Mutating a minibinder against a Mucilaginibacter phage morphogenesis protein

One phenylalanine stands out on this phage morphogenesis protein from Mucilaginibacter. It sits on a helix near the N terminus, and both helices of the starting 64-residue minibinder lean against it. All structures here are computer models, and all binding outcomes are predictions drawn from them.

Target sequence: MAENRHANEFDDLLNGYRALKLRMIQQAAAMALTHFKESFTNQGFTDETLQKWQARKGGAKNNGRAILINRGILKRGLRIKHTSIDGAIVGEDEGIPYADIHNFGGEIKITVQMRRFFWAMYYKFGGGQKNANGKAKPVNDTALFYRNLALSKKDHITIPKRQFIGDSAMLERNIKKYVTDELNKFFKVDER

Starting binder: FLEYLKKLLKENRERYEEFVKKYKSSSGGEFFIAFDAEEDAEILVRLFVRFLRRVERRDKRVKQ

A model of the two together, with the target as the first chain:
């Protein structure tokens, strides 16, 4: 009888902590999402300090160095993909292909599926549309970029590393401080 | 009671390891957030100690 009552009391404390834990995971995921989205604003990744991305040199020719996904699309595609008491996942929406190769850099083979994707992006950004007089509408730079990729005769492209997500000493410290402060508040209330 | 705490700690470690195995992928460009098993264990032990102190205080009041 007394053992059973004490077990219920511990479960109440445990449930209170589990509610706090979920809130802390949710907030930590929000902090991470904000931190990673700022990579695009700052054009660099903040680990301990900001590490700027390599600037594009000379404009026209990059010797197979390409950006497959517009930076605005990558920024908007970052989201909290999973949240539970076990943890959270932050990353790019599954509907944005090739996002990971931008983060790490590397060489990727151009496939028929990739060319199909490039054409789809061309049309999504206004390609193939006509004015009222039947002439092709001017396309923005994004649509033109994807058209050029779709028409490329290369069989490989080199993607420069433009890290926007990953381990960050600054983010880790900020999350740990937040969690420590929340746990201290939780246990201070219980000390009464 | 101690066995309940041991079971809880074991279950939390197993959940953490399963979560890490399922979701962690450096090739996927994802970032995961979790209390590691040791951090979670430390907090659970703090809860257990707090619980024992509450029980001791309540037992003293009842005996008076």
């Amino acid at each position: 009888m007394a053992e059973n009552r004490h077990a219920n009391e511990f479960d109440d404390l445990l449930n209170g902590y589990r509610a706090l834990k979920l809130r802390m995971i949710q907030q930590a995921a929000a902090m991470a999402l904000t931190h990673f989205k700022e990579s695009f604003t700052n054009q660099g990744f903040t680990d301990e300090t900001l590490q700027k991305w390599q600037a594009r040199k000379g404009g026209a020719k990059n010797n197979g160095r390409a950006i497959l996904i517009n930076r605005g699309i990558l920024k908007r595609g970052l989201r909290i993909k999973h949240t539970s008491i076990d943890g959270a996942i932050v990353g790019e929406d599954e509907g944005i292909p090739y996002a990971d190769i931008h983060n790490f850099g590397g060489e990727i083979k151009i496939t028929v599926q990739m060319r199909r994707f490039f054409w789809a992006m061309y049309y999504k950004f206004g390609g193939g549309q006509k004015n009222a007089n039947g002439k092709a509408k001017p396309v923005n730079d994004t649509a033109l970029f994807y058209r050029n990729l779709a028409l490329s005769k290369k069989d490989h492209i080199t993607i420069p590393k433009r890290q926007f997500i990953g381990d960050s000493a600054m983010l880790e410290r900020n999350i740990k401080k937040y969690v420590t402060d929340e746990l201290n508040k939780f246990f201070k209330v219980d000390e009464r | 009671f101690l066995e309940y705490l041991k079971k809880l700690l074991k279950e939390n470690r197993e959940r953490y390891e399963e979560f890490v195995k399922k979701y962690k992928s450096s090739s996927g460009g994802e970032f995961f957030i979790a209390f590691d098993a040791e951090e979670d264990a430390e907090i659970l032990v703090r809860l257990f100690v707090r619980f024992l102190r509450r029980v001791e205080r309540r037992d003293k009041r009842v005996k008076q």

That residue, the target's Phe10, belongs to a hydrophobic patch with Leu13, Leu14, Tyr17, Phe186 and Phe187. Nearby, the binder's strand pairs with the target's strand at Ala88 and Val90. Mutations always refer to the binder, and each variant is built on and compared with the incumbent, the best design so far.

With Phe32Glu, Leu47Gly and Phe51Asp, predicted binding weakens sharply. The variant has no reliable modelled pose. Strand residue Phe32 only grazes the target, but in the second helix Leu47 covers the target's Leu14, Tyr17, Phe186 and Phe187, and Phe51 covers His6, Glu9, Phe10 and Leu13. Stripping that cover and placing an acid near Glu9 are plausible causes, though their effects cannot be separated.

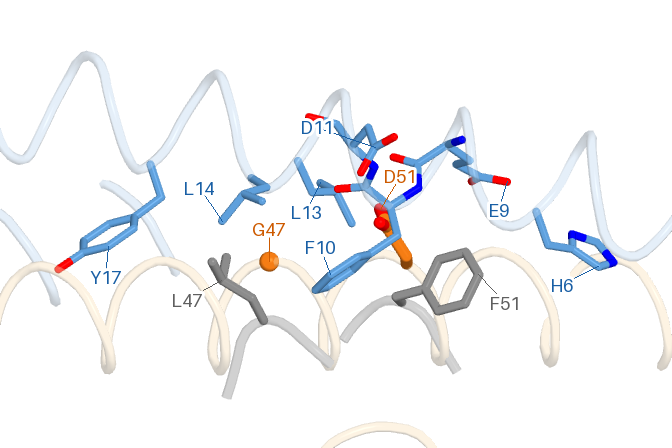
Leu47Gly and Phe51Asp overlaid on the earlier pose near the target's Glu9, Phe10, Leu14 and Tyr17, with old side chains gray, new ones orange and target residues blue. Dashes in these pictures mark polar contacts in a single prediction; the text goes by what most predictions agree on, which may be fewer bonds.

When you put Phe19Gly and Phe48Met into the binder, predicted affinity holds. Glycine gives up the first helix's packing against the target's His82, Asp86 and Gly87, while Met48 keeps the second helix's contact with Phe10. The ring at position 19 appears dispensable. The starting design remains the incumbent.

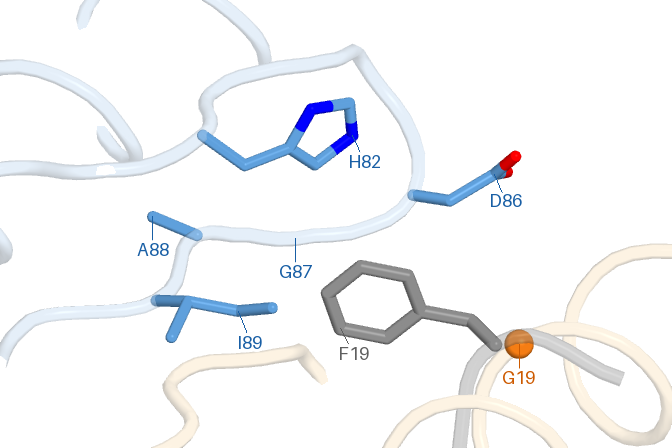
Phe19Gly beside the target's His82, Asp86 and Gly87.

As for Phe31Ile with Leu47Lys, predicted binding suffers. On the strand, Ile31 keeps the backbone hydrogen bond to the target's Val90 but no longer reaches Ala32 or Leu171. Lys47 gains Leu13 and a salt bridge to Asp190 while leaving Leu14 and Tyr17. The charge pair probably fails to repay the lost hydrophobic packing, and both mutations are dropped.

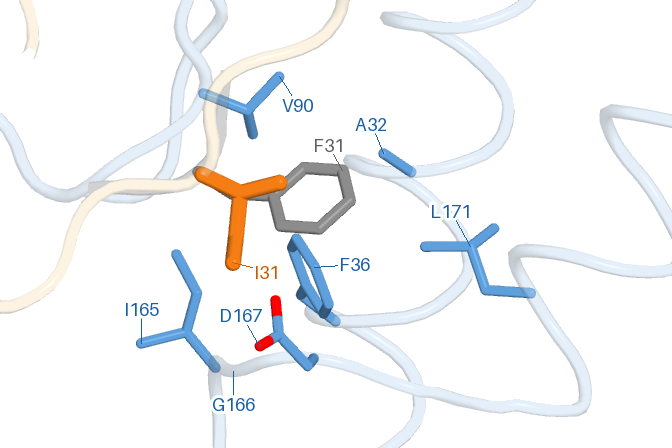
Phe31Ile among the target's Ala32, Phe36, Val90 and Leu171.

For Tyr4Arg and Phe51Ala, predicted binding improves on the incumbent. In the first helix, Arg4 trades tyrosine's packing on the target's Phe10 and hydrogen bond to Asp11 for a salt bridge with Asp11. Ala51 touches only Glu9 and Phe10, but the binder's Arg50, Leu52 and Arg54 now pack against Leu13, His6 and Glu9, respectively. The smaller residue may let the helix settle more snugly, although either mutation could supply the gain. Both are carried forward.

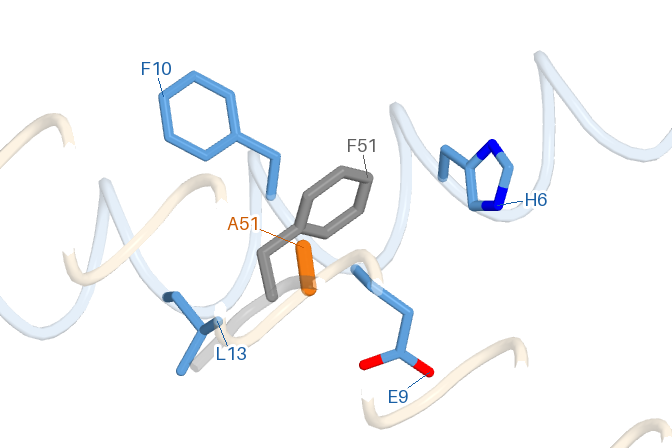
Phe51Ala facing the target's His6, Glu9, Phe10 and Leu13.

Once Gly28Leu and Phe31Tyr are introduced, the binder is predicted to be neither tighter nor weaker. Leu28 reaches from a loop to the target's Phe104, and Tyr31 reproduces the phenylalanine's contacts. An added hydrophobic contact evidently need not pay off, and the incumbent stays.

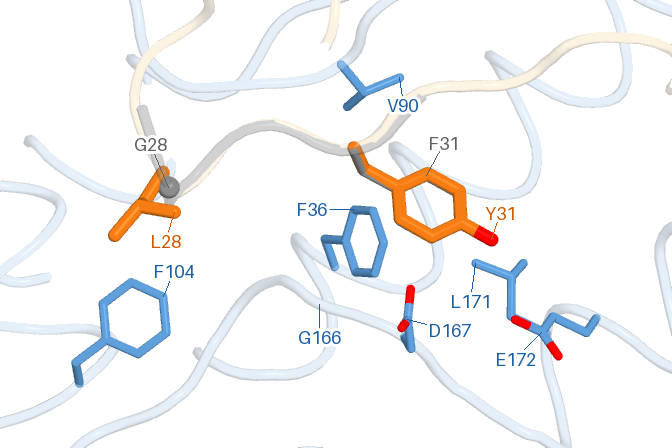
Gly28Leu and Phe31Tyr near the target's Phe36, Phe104 and Leu171.

With Arg4Glu and Glu30Ile, predicted binding holds steady. Glu4 packs on the target's Phe10 but puts a like charge beside Asp11. In the loop before the strand, Ile30 keeps contact with Ile89 and sheds both a salt bridge to Lys81 and an unfavorable approach to Glu94. Neither bridge seems essential, though gains and losses may cancel. The variant is set aside.

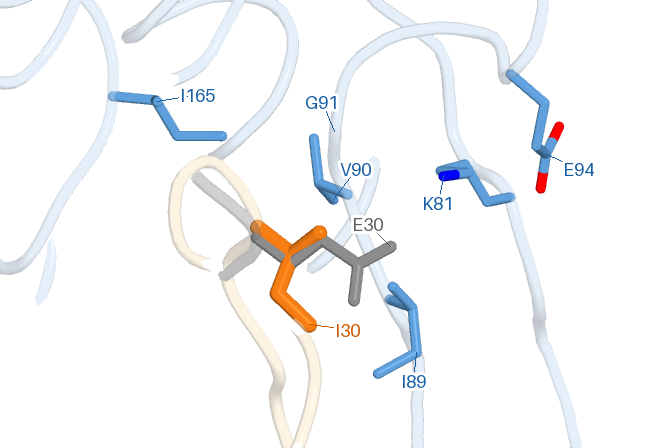
Glu30Ile beside the target's Lys81, Ile89 and Glu94.

When you put Glu30Arg and Phe35Ser into the binder, predicted affinity falls. Arg30 pairs with the target's Glu94 but sits close to the positive Lys81. In the loop after the strand, Ser35 replaces packing on Lys21, Met24, Ile25 and Val179 with a hydrogen bond to Lys21. Charge repulsion or a polar group on this greasy surface could be responsible, and neither mutation is kept.

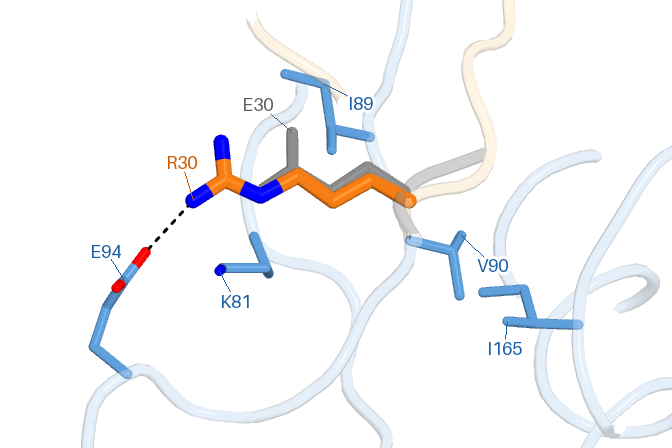
Glu30Arg between the target's Lys81 and Glu94.

In the case of Phe35Ile alone, predicted binding improves. Isoleucine retains packing on the target's Lys21 but loses Met24, Ile25 and Val179, so the contacts do not explain the gain. A compact, branched hydrophobe may simply suit this loop better than a ring. This variant becomes the incumbent.

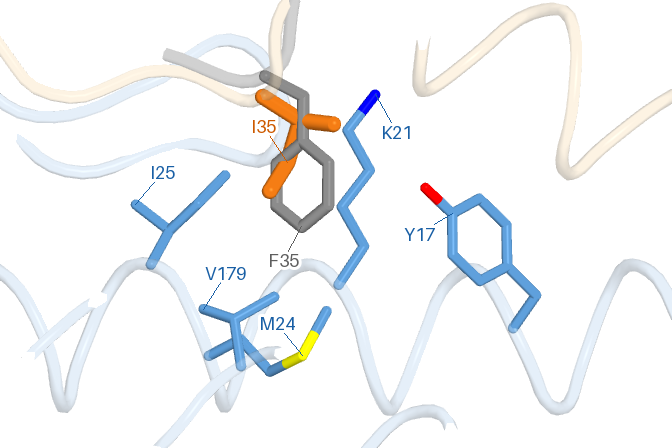
Phe35Ile near the target's Lys21, Met24, Ile25 and Val179.

For Phe19Tyr, Glu39Lys and Phe48Tyr, predicted binding is essentially unchanged. Tyr19 hydrogen bonds to the backbone of the target's Gly87 and Ala88 but stops packing on Ala88 and Ile89. In the second helix, residue 39 hardly meets Leu183 with either charge, and Tyr48 still rests on Phe10. The new hydrogen bonds bring no evident advantage, so the incumbent stands.

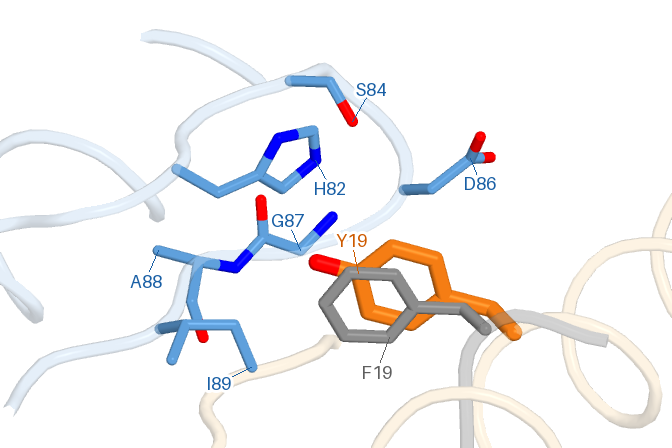
Phe19Tyr beside the target's His82, Asp86, Gly87 and Ala88.

Once Phe19Leu, Ile35Thr and Leu52Ile are introduced, the binder is predicted to be much weaker. Leu19 retains only the target's Asp86, and Ile52, in the second helix, nearly loses His6. Thr35 still touches Lys21 and adds a backbone hydrogen bond to Asp86, while the binder's Leu8 and Leu44 lose Leu14 and Tyr17. Since glycine is tolerated at 19, suspicion falls more on the polar residue at 35 or the change at 52. All three are discarded.

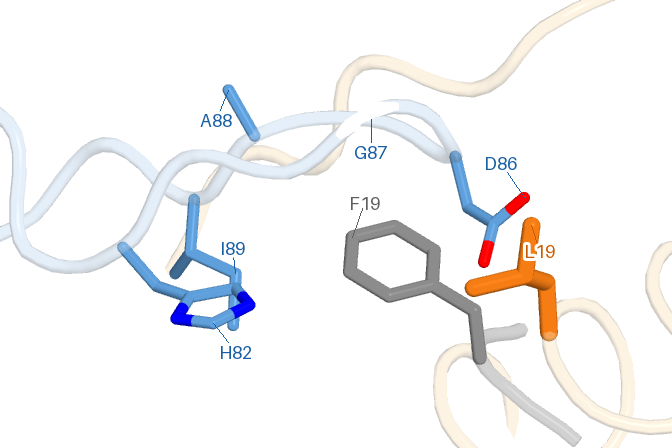
Phe19Leu near the target's His82, Asp86 and Ile89.

With Phe1Met, Phe31Tyr and Leu47Ile, predicted binding improves. At the N terminus, Met1 keeps the target's His6, Ala7 and Phe10 and adds packing and a backbone hydrogen bond to Glu3. Tyr31 again matches the phenylalanine's contacts, and Ile47 stays in the hydrophobic patch, losing only Leu14. The binder's Arg4 also gains Phe10, and Phe48 gains His6. A closer fit along the target's N-terminal helix may explain the result, but no single mutation can be credited. All three enter the incumbent.

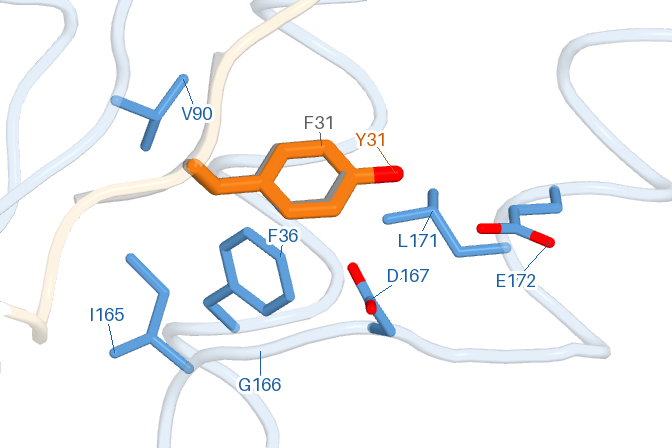
Phe31Tyr among the target's Phe36, Ile165, Gly166 and Leu171.

When you put Arg15Tyr, Phe19Val and Ile33His into the binder, predicted affinity falls. In the first helix, Tyr15 replaces a salt bridge to the target's Asp86 with a hydrogen bond and packing, and Val19 makes no lasting contact. On the strand, His33 keeps Ala28 and the backbone pairing with Ala88 but loses Ala29. The lost bridge or a polar ring against these alanines may be to blame, and the incumbent stays.

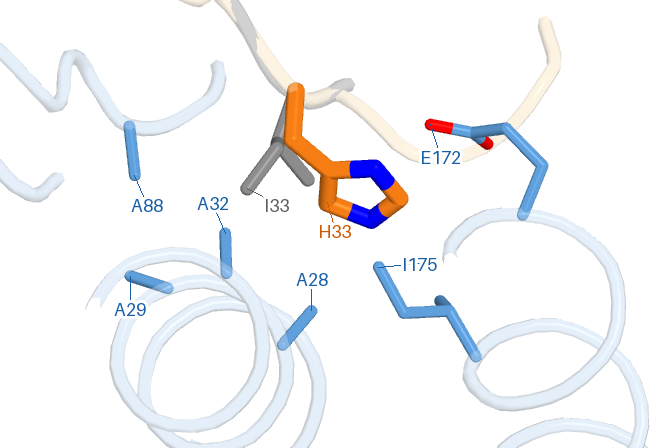
Ile33His facing the target's Ala28, Ala29 and Ala88.

As for Phe32Met, Ala34Ile and Arg57Ile, predicted binding is unaffected. Met32 gains packing on the target's Ile89, loop residue 34 still only brushes Asp86 and Gly87, and Ile57 gives up the second helix's faint touch on Asp190. These positions appear peripheral, and the mutations are not retained.

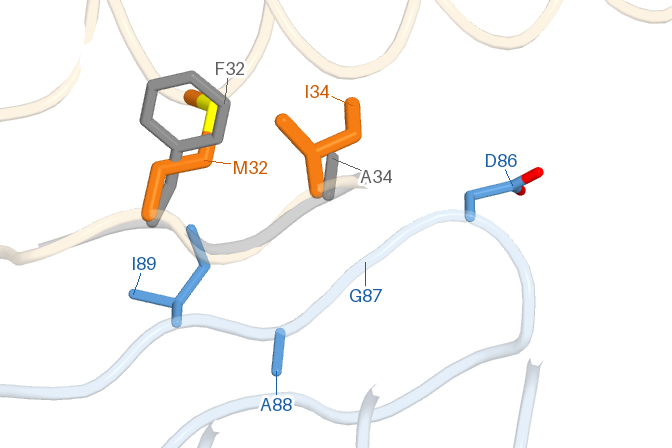
Phe32Met and Ala34Ile beside the target's Asp86, Gly87, Ala88 and Ile89.

For Ala34Asn, Arg50Ile and Val55Ser, predicted binding stays level with the incumbent, which is kept. Asn34 remains marginal. In the second helix, Ile50 exchanges a hydrogen bond to the backbone of the target's Phe187 for packing on that residue, and still touches Leu13 and Asp190. Ser55 meets Arg5 and His6 as valine does, suggesting that this edge accepts a polar group.

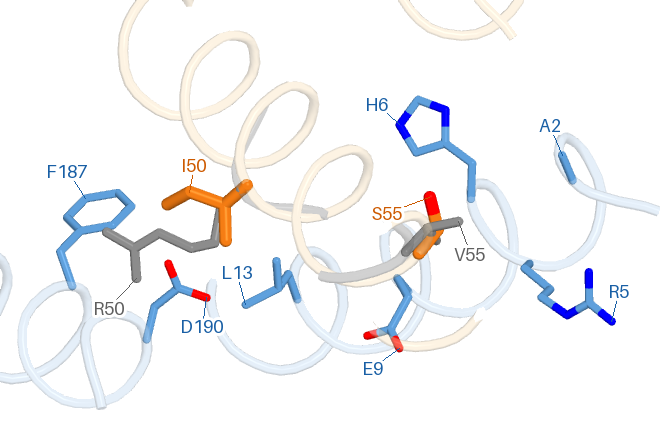
Arg50Ile and Val55Ser near the target's Arg5, His6, Leu13 and Phe187.

Once Tyr23Phe and Leu52Gln are introduced, the binder is expected to be neither tighter nor weaker. Phe23, in the first helix, still packs on the target's Ile89, and Gln52 on His6. Neither the hydroxyl at 23 nor a hydrophobe at 52 seems necessary. The incumbent is unchanged.

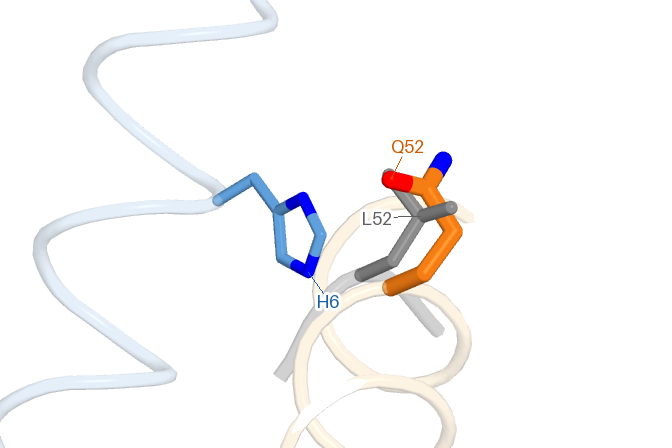
Leu52Gln beside the target's His6.

With Arg50Val, predicted binding holds steady. Like isoleucine, valine packs on the target's Leu13, Phe187 and Asp190 without arginine's hydrogen bond. Packing alone appears sufficient here, but brings no gain, so Arg50 stays.

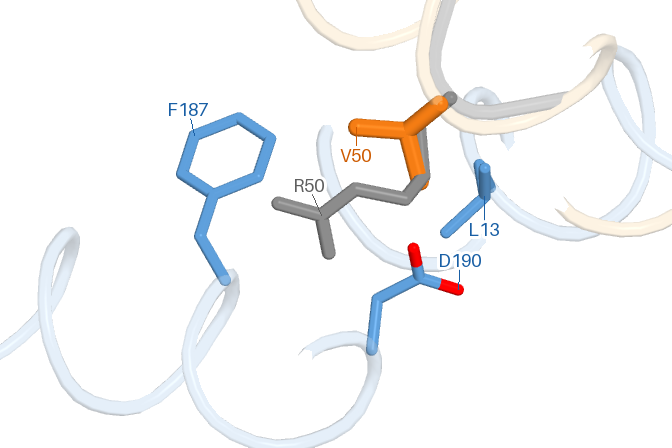
Arg50Val among the target's Leu13, Phe187 and Asp190.

The best design overall carries Phe1Met, Tyr4Arg, Phe31Tyr, Phe35Ile, Leu47Ile and Phe51Ala. It is predicted to bind far better than the start, and its interface is modelled with confidence.

Best design: MLERLKKLLKENRERYEEFVKKYKSSSGGEYFIAIDAEEDAEILVRIFVRALRRVERRDKRVKQ

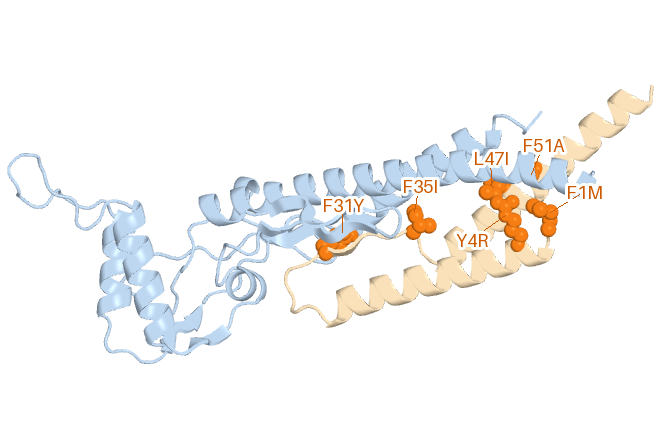
The whole final complex, with the target pale blue, the binder pale orange and side chains that differ from the start as orange spheres.

The predictions favor a binder that covers the target's hydrophobic patch around Phe10, Tyr17 and Phe187 while pairing with its strand. On the helical side, they favor leucine or isoleucine at binder position 47, supported by Leu8, Ile43 and Leu44, with a small alanine at 51 and methionine at 1. On the strand side, they favor an aromatic ring at 31 against the target's Phe36 and Leu171, isoleucine at 33 against Ala28 and Ala29, and isoleucine at 35 against Lys21, the only gain traced to a single mutation. Salt bridges line the edges, including the binder's Arg15 to Asp86 and Asp40 to Lys21, though none is shown to be essential. Binder positions 19, 34, 48, 50 and 55 accept varied side chains.

The substitutions to avoid, all seen only in combinations, are glycine or lysine at 47, aspartate at 51, serine or threonine at 35, isoleucine at 31, histidine at 33 and arginine at 30. Across these variants, the predictions favor well-fitted hydrophobic side chains over extra bulk or added polar contacts.